The target is a metalloprotease from Streptomyces, and the sequence shown may be just one domain of it.

Target sequence: MRIEIRRTGGFTGIERRAEVDTSGRPDAGDWHTLTEQAVATAPGTPPAGVPDGFRYQITVEDQGRSRTVYCADPRLTDEQRELITRVLKEGA

The site centers on an exposed helix, flanked by a second helix on one side and a pair of strands on the other. The binder is a nanobody of 122 residues, numbered sequentially along its chain rather than by an antibody convention.

Starting nanobody: QVQLVESGGGLVQPGGSLRLSCAASGFTFGYYFMGWYRQAPGKQRELVARFLGFGFARYADSVKGRFTISGDNAKNTVYLQMNSLKPEDTAVYYCNAQESRIFSTEPGPDYWGQGTQVTVSS

Modelled complex:
């Protein structure tokens, strides 16, 4: 399963992008559990957000299936925040 | 077929501790969410703790700071450490597993253990 994060907005406006491939990883189950919880409540269309807040696009791909969802500051769920943080820190 | 077996329930005095275990087997293709629910007499079953992976969890407000959920991937086991137990924690505690379906609009099926009784009384 491939998880991609695109972060835009903030004070600088610089886009940040990262992705994780969970295939063959010993922690794949943790990634899957966190990802489902993060995407379950997120809309399929970009929210308005706030002037200095970040906006996030989360794309998940597996075996020819794909799902793209959006979330934004300040209304991130705990699951969304944790997924985004991990992908941005550990991803390529 | 998915099977969940709880253990570790019993009688304990207020302020005491118990550790519940849930051993899971028979998982098929996919991934599963694991959690603990409880049902006191005359009440609806309520979420106690849900494992979010990576050591993160969601807790009911009534148990925050006292209960800790954890997992052991090598043993397909989830634990509930219950500290500072109170009489209002008396309930049947159920392990739950729900199949994860990221690409579906419908939630996966739930599986439940038979429950383990926890009784907190002096």
């Amino acid at each position: 399963m491939r998880i991609e994060i695109r972060r835009t907005g903030g004070f600088t406006g610089i886009e940040r992008r990262a992705e994780v491939d969970t295939s063959g990883r010993p922690d794949a189950g943790d990634w899957h559990t966190l990802t489902e919880q993060a995407v379950a409540t997120a809309p399929g269309t970009p929210p308005a957000g706030v002037p200095d807040g970040f906006r996030y696009q989360i794309t998940v791909e597996d075996q020819g299936r794909s799902r793209t969802v959006y979330c934004a500051d300040p209304r991130l769920t705990d699951e969304q925040r944790e997924l985004i943080t991990r992908v941005l820190k550990e991803g390529a | 077929q998915v099977q969940l077996v709880e253990s570790g329930g019993g009688l304990v005095q207020p302020g005491g501790s118990l550790r519940l275990s849930c051993a899971a087997s028979g998982f098929t293709f996919g991934y599963y969410f694991m959690g603990w629910y409880r049902q006191a007499p005359g009440k609806q079953r309520e979420l106690v703790a849900r494992f979010l992976g990576f050591g993160f969890a969601r807790y009911a407000d009534s148990v925050k700071g006292r209960f800790t959920i954890s997992g052991d991937n090598a043993k397909n086991t989830v634990y509930l450490q219950m500290n500072s137990l109170k009489p209002e924690d008396t309930a049947v505690y159920y392990c739950n597993a729900q199949e994860s379906r990221i690409f579906s609009t419908e939630p996966g099926p739930d599986y439940w253990g038979q429950g383990t009784q926890v009784t907190v009384s002096s």

At the outset, the nanobody's CDR1 lies along the target's central helix, around His32, Thr33 and Glu36. CDR2 spans that helix and the second, which bears Glu79, Glu82 and Arg86, while CDR3 reaches the strands running from Val60 to Arg67. All structures and binding effects described here are computed, not measured. Each variant is compared with the parent sequence, the best design up to that point.

## Variant 1: Y31H/F33Y

In CDR1, Tyr31 rests against the target's Ala28, Gly29 and His32, and Phe33 against its Thr33 and Glu36. With Y31H/F33Y, the predicted hold on the target is neither firmer nor looser, and the parent stays.

The new His31 hydrogen-bonds to the target's His32 but leaves Ala28 and Gly29. Tyr33 trades the target's Thr33 for Gln37, which also gains a hydrogen bond with the backbone of the binder's Phe51. Gains and losses may simply cancel.

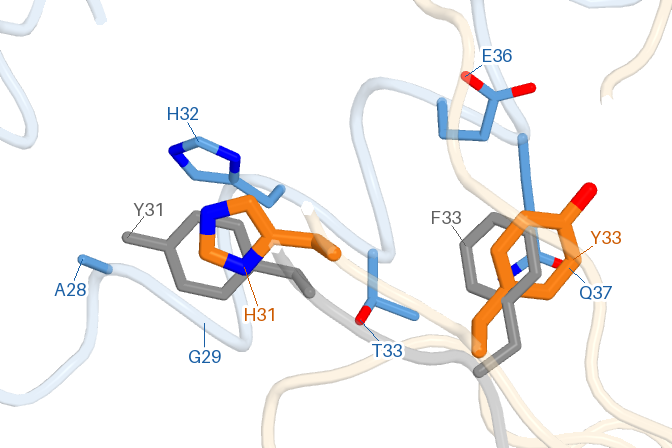
Y31H/F33Y beside the target's His32, Thr33, Glu36 and Gln37, with old side chains in gray, new ones in orange and target residues in blue. Throughout, dashed lines are the polar contacts of just the one model drawn; the discussion ignores those that don't recur across predictions.

## Variant 2: F33R/S100I

F33R/S100I replaces the ring lying on the target's Thr33 and Glu36, along with a CDR3 serine that hydrogen-bonds to its His32 and Glu36. The result is a predicted improvement in binding, and the variant becomes the parent.

Arg33 forms a salt bridge with the target's Glu36 and touches Gln37, while Ile100 lies across His32, Thr33 and Glu36. Charge pairing and better coverage of the helix could both contribute, but their effects cannot be separated.

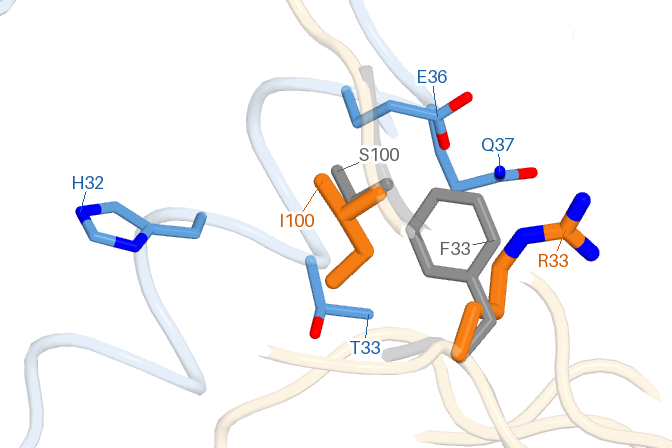
F33R/S100I with the target's His32, Thr33, Glu36 and Gln37.

## Variant 3: F54R

Phe54 of CDR2 nestles among the target's Asp27, Asp30, Trp31, Leu34 and Arg86, and its backbone hydrogen-bonds to Asp30. The expected effect of F54R on affinity is strongly detrimental, so the parent is kept.

No reliable binding geometry emerges. Despite the nearby aspartates, a positive charge is probably a poor fit beside the target's hydrophobic Trp31 and Leu34 and its like-charged Arg86.

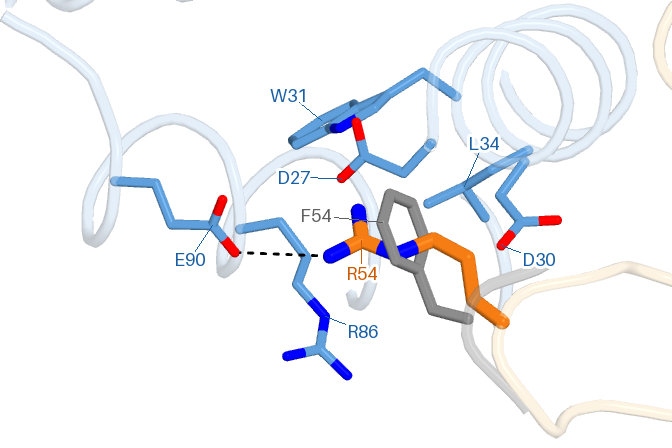
F54R with the target's Asp27, Asp30, Trp31, Leu34 and Arg86.

## Variant 4: R33I/I100P

The binder's Arg33 pairs with the target's Glu36, and Ile100 covers His32, Thr33 and Glu36. Between R33I/I100P and the parent, the predicted advantage goes to the parent, which remains.

Ile33 touches the target's Thr33 but cannot form a salt bridge, and Pro100 reaches only Glu36. The binder's Phe56 also leaves the target's Glu82. Lost charge pairing, reduced coverage or proline's constraint on the loop could each be responsible.

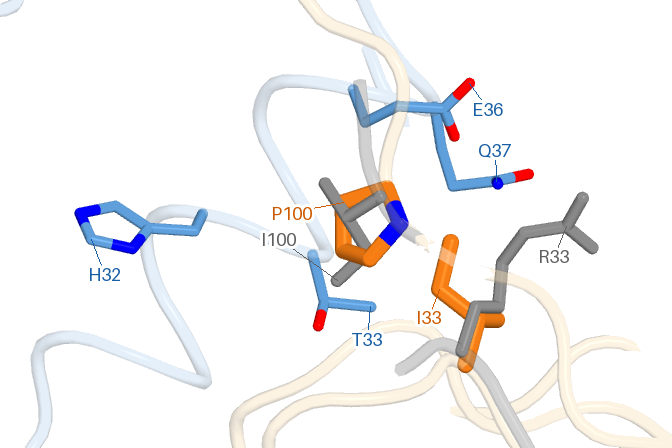
R33I/I100P with the target's His32, Thr33, Glu36 and Gln37.

## Variant 5: G53Y

Gly53 of CDR2 only grazes the target's Asp30 and Thr33. G53Y is predicted to enhance affinity and is carried forward.

Tyr53 lies against the target's Asp30, Leu34 and Glu79, apparently filling space that glycine leaves empty. The added surface seems to outweigh two losses: the binder's Phe56 no longer meets Glu82, and its Arg58 gives up a salt bridge with Glu79.

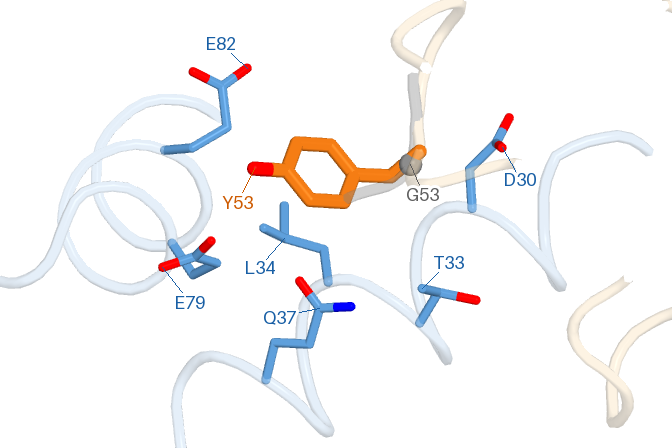
G53Y with the target's Asp30, Thr33, Leu34 and Glu79.

## Variant 6: F54L

In the new parent, Phe54 contacts the target's Asp30, Trp31, Leu34 and Arg86. With F54L, the modelled hold on the target is far looser, and the mutation is dropped.

Leu54 reaches the target's Glu82 but loses Trp31 and the backbone hydrogen bond to Asp30. The binder's Tyr53 also shifts from Asp30 to Thr33. Hydrophobicity alone seems insufficient here, perhaps because a branched chain cannot reproduce the fit of a flat ring.

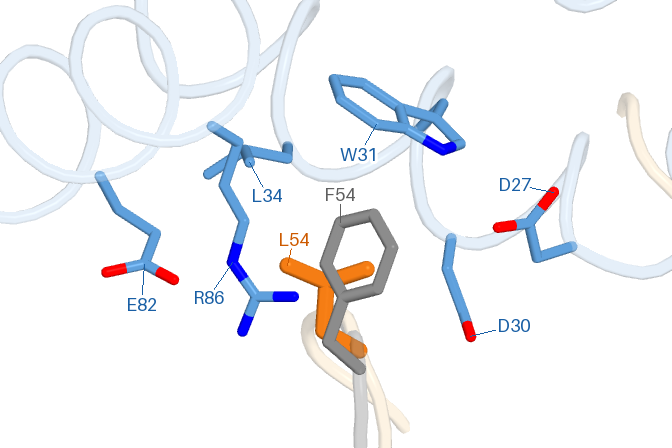
F54L with the target's Asp30, Trp31, Leu34, Glu82 and Arg86.

## Variant 7: F54Y

F54Y adds a hydroxyl to the same ring, set among the target's Asp30, Trp31, Leu34 and Arg86. It brings a steep decline in predicted binding, and Phe54 stays.

Tyr54 hydrogen-bonds to the target's Trp31 but loses Leu34, and the backbone of the binder's Arg101 loses its hydrogen bond to Glu36. Accommodating the hydroxyl may displace the ring and disturb the wider interface, at a cost the new bond does not repay.

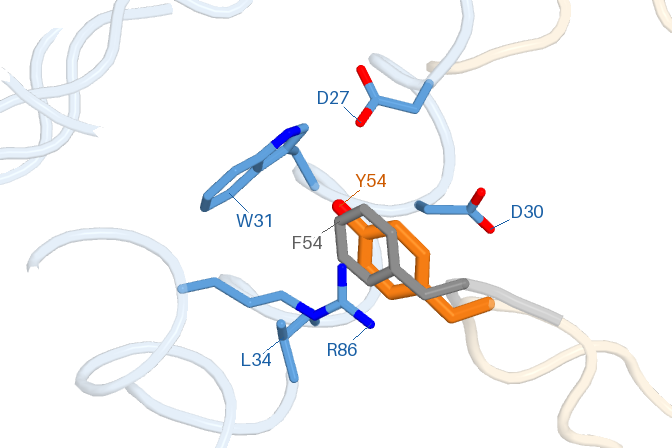
F54Y with the target's Asp30, Trp31, Leu34 and Arg86.

## Variant 8: Y53W/F54I

Tyr53 touches the target's Asp30, Leu34 and Glu79, next to the hollow by Trp31 that holds Phe54. The computed effect of Y53W/F54I on affinity is severely detrimental, leaving the parent in place.

The complex cannot be modelled with confidence. Given the earlier mutations of Phe54, losing that ring could explain the result by itself, so little is learned about tryptophan at position 53.

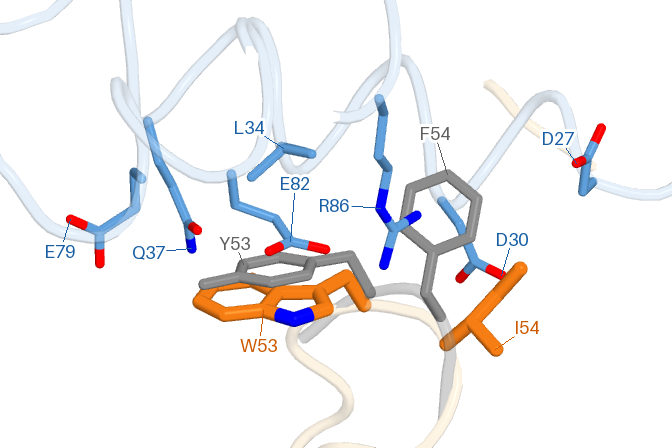
Y53W/F54I with the target's Asp30, Leu34, Glu79 and Arg86.

## Variant 9: Y31F

The binder's Tyr31 leans on the target's His32. Y31F and the parent are roughly tied in predicted binding, and the parent is retained.

Phe31 makes the same contact, suggesting that the hydroxyl contributes little in this setting.

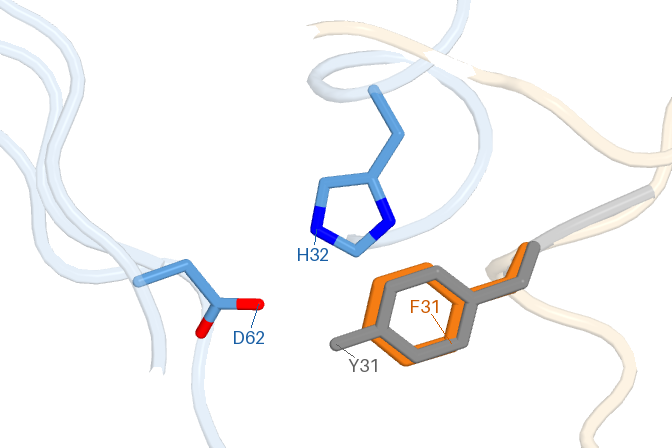
Y31F with the target's His32 and Asp62.

## Variant 10: R33H/T105D

Arg33 forms a salt bridge with the target's Glu36, while Thr105 of CDR3 has no persistent contact. R33H/T105D ranks as affinity-enhancing in the predictions and becomes the parent.

His33 hydrogen-bonds to Glu36 and touches the target's Thr33, which the binder's Ile100 now leaves. Asp105 forms a salt bridge with the target's Arg67. The design thus plausibly gains an anchor on the strands while keeping a polar partner for Glu36, though neither mutation can be credited alone.

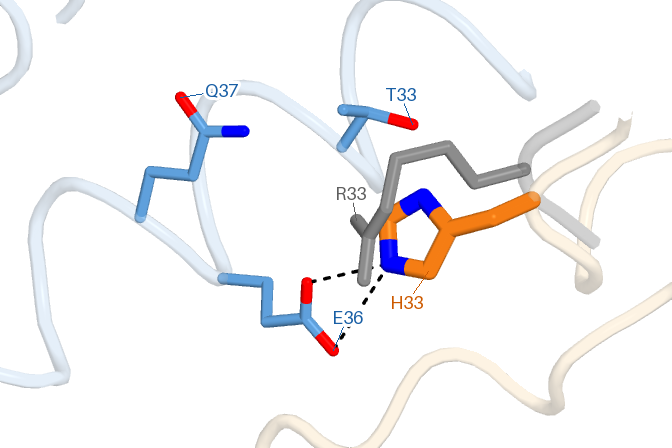
R33H with the target's Thr33, Glu36 and Gln37.

## Variant 11: F54L/I102L

Phe54 sits by the target's Trp31 and Leu34. Ile102 of CDR3 fits between helix and strands, contacting the target's Met1, His32, Thr35, Glu36 and Val60, with a backbone hydrogen bond to Arg67. The expected hold of F54L/I102L is much looser, and both mutations are discarded.

No dependable arrangement of the complex is found. F54L was already heavily penalized alone, so whether leucine suits position 102 remains open.

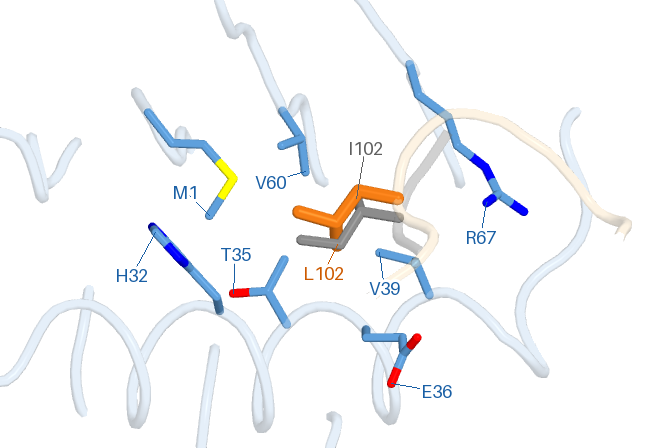
I102L with the target's Met1, His32, Thr35, Glu36, Val60 and Arg67.

## Variant 12: Y53G/F54L

Tyr53 and Phe54 both cover the target's Asp30 and Leu34, with Phe54 extending to Trp31 and Arg86. Introducing Y53G/F54L causes a large predicted decline in binding, and the parent stands.

Gly53 makes only glancing contact. Leu54 loses the target's Leu34, and its backbone hydrogen bond moves from Asp30 to Arg86. The binder's His33 gains a bond to Gln37 and its Leu52 one to Leu34, but its Gly30 and Tyr31 release the target's His32. Removing both rings appears to reseat the nanobody less favorably.

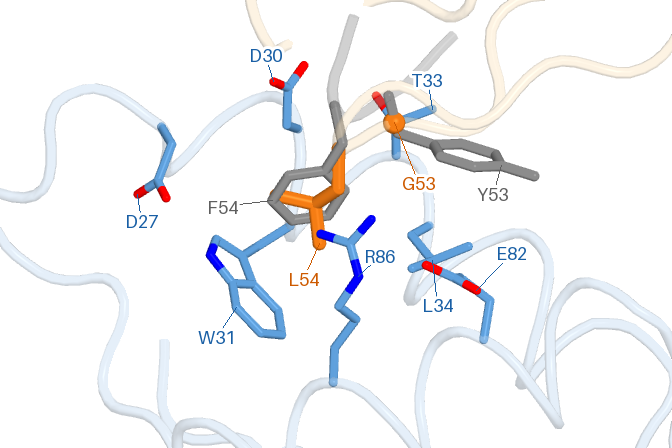
Y53G/F54L with the target's Asp30, Trp31, Thr33, Leu34 and Arg86.

## Variant 13: I102S

Ile102 occupies the niche lined by the target's Met1, His32, Thr35, Glu36 and Val60. The predicted effect of I102S on affinity is sharply detrimental, so isoleucine is kept.

Ser102 preserves the backbone hydrogen bond to the target's Arg67 but none of the packing. The framework residue Asn73 also loses its hydrogen bond to the backbone of the target's Pro26. A small polar side chain probably leaves this partly hydrophobic niche unfilled.

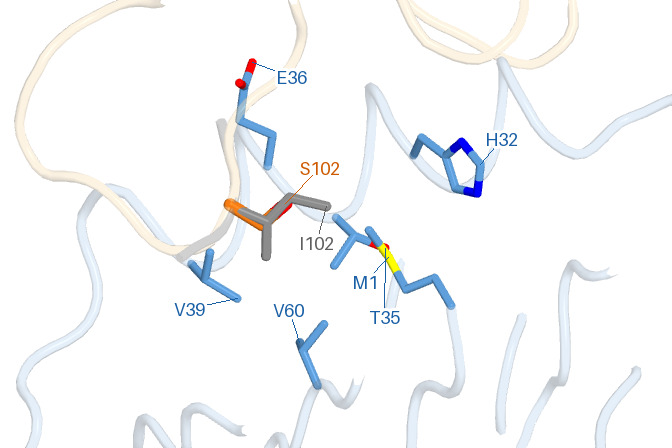
I102S with the target's Met1, His32, Thr35, Glu36 and Val60.

## Variant 14: G30A/F103W

The backbone of the binder's Gly30 hydrogen-bonds to the target's His32, and Phe103 lies across the strands at Val60 to Asp62 and Arg65 to Arg67. Against G30A/F103W, the parent has the advantage in modelled binding and is retained.

Ala30 keeps the bond and adds contact with the target's Ala28, while Trp103 covers the same residues as phenylalanine. However, the binder's Ile102 loses His32 and its Asn73 loses Pro26. Extra bulk at either position may nudge the binder out of place.

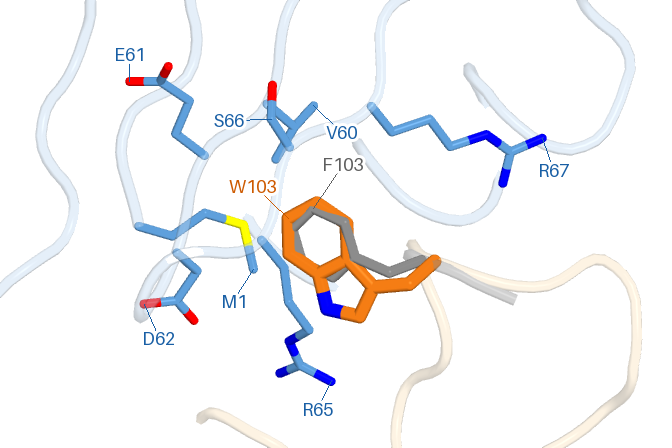
F103W with the target's Val60, Glu61, Asp62, Arg65, Ser66 and Arg67.

## Variant 15: G30N/Y31M

Gly30 and Tyr31 both meet the target's His32, and in this parent Tyr31 also hydrogen-bonds to its Asp62. G30N/Y31M is predicted to be about affinity-neutral and is not adopted.

Asn30 keeps the backbone bond and settles against the target's Ala28 and His32, whereas Met31 merely brushes His32. The binder's Phe54 gains Asp27, and its Asn73 loses Pro26. This edge of CDR1 seems tolerant, although one mutation may be compensating for the other.

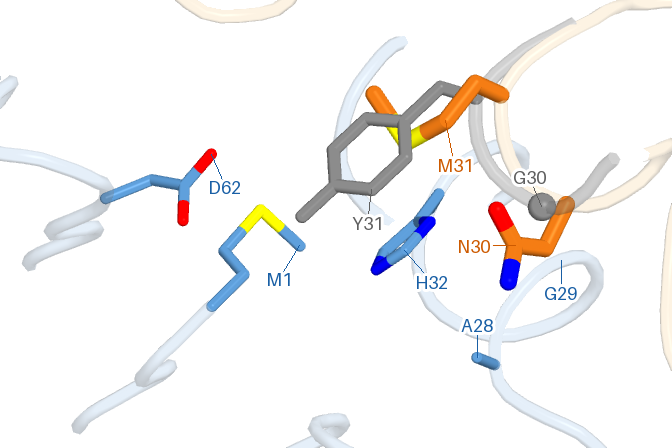
G30N/Y31M with the target's Ala28, Gly29, His32 and Asp62.

## Variant 16: Y53L/F54R

Tyr53 rests on the target's Asp30 and Leu34, which Phe54 contacts along with Trp31 and Arg86. With Y53L/F54R, the predicted hold is far looser, and the parent is unchanged.

As with F54R alone, no credible bound structure results. The arginine is probably sufficient explanation, masking any effect of Leu53.

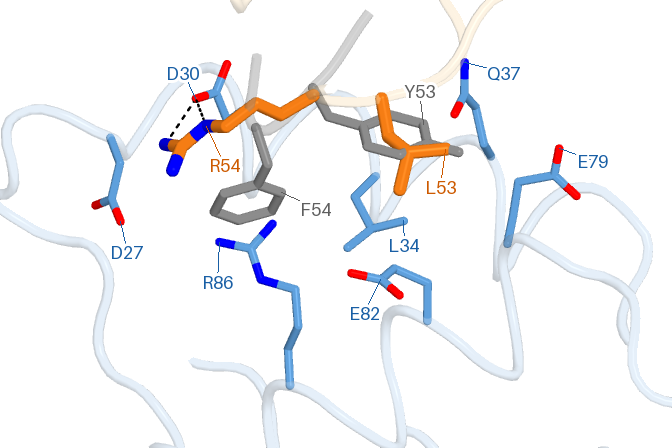
Y53L/F54R with the target's Asp27, Asp30, Leu34 and Arg86.

## Variant 17: I100V

Ile100 lies against the target's His32 and Glu36. Shortening it by one carbon with I100V yields a decline in computed binding, so isoleucine stays.

Val100 touches the same residues, so its own contacts do not explain the difference. Elsewhere, the binder's Tyr31 and Asn73 lose their hydrogen bonds to the target's Asp62 and Pro26, which may reflect a less snug fit.

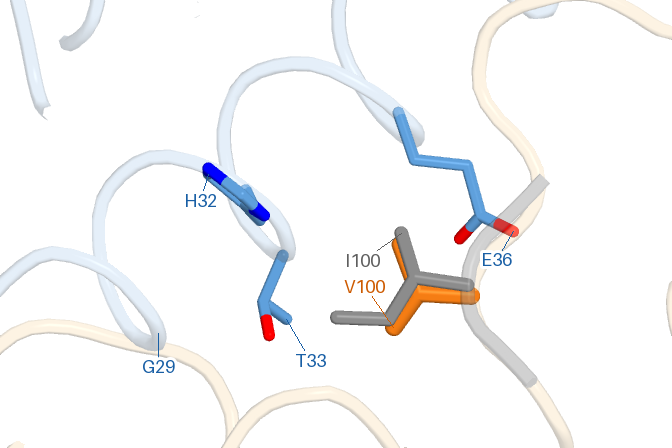
I100V with the target's Gly29, His32, Thr33 and Glu36.

## What the target favors

The best design overall is variant 10, which differs from the start by F33H/G53Y/S100I/T105D. It is predicted to bind far better than the starting nanobody, and its modelled interface carries moderate confidence.

Final nanobody: QVQLVESGGGLVQPGGSLRLSCAASGFTFGYYHMGWYRQAPGKQRELVARFLYFGFARYADSVKGRFTISGDNAKNTVYLQMNSLKPEDTAVYYCNAQEIRIFSDEPGPDYWGQGTQVTVSS

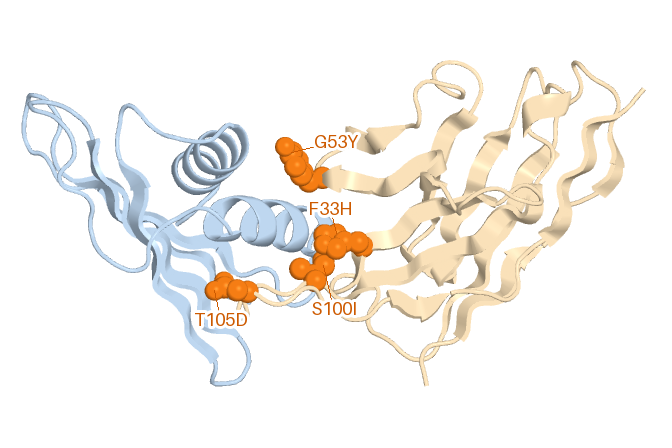
The final complex, with the target in pale blue, the binder in pale orange and the side chains that differ from the start as orange spheres.

The predictions favor two hydrophobic anchors already present at the start. The binder's Phe54 needs its plain phenyl ring beside the target's Trp31, Leu34 and Arg86, and its Ile102 needs to fill the niche by Met1, Thr35 and Val60. Around these, tyrosine is preferred to glycine at binder position 53 and isoleucine to valine at position 100, while Phe103 covers the strands.

The favored designs also give the target's Glu36 a polar partner at binder position 33 and its Arg67 an acidic partner at position 105, although these gains come from paired mutations. Binder position 31 appears permissive.

The changes to avoid are a charged, aliphatic or hydroxyl-bearing replacement for Phe54, a small polar residue at position 102 and, less certainly, added bulk at positions 30 and 103 together. On this target, a new hydrogen bond is not expected to make up for disturbing a well-fitted hydrophobic side chain.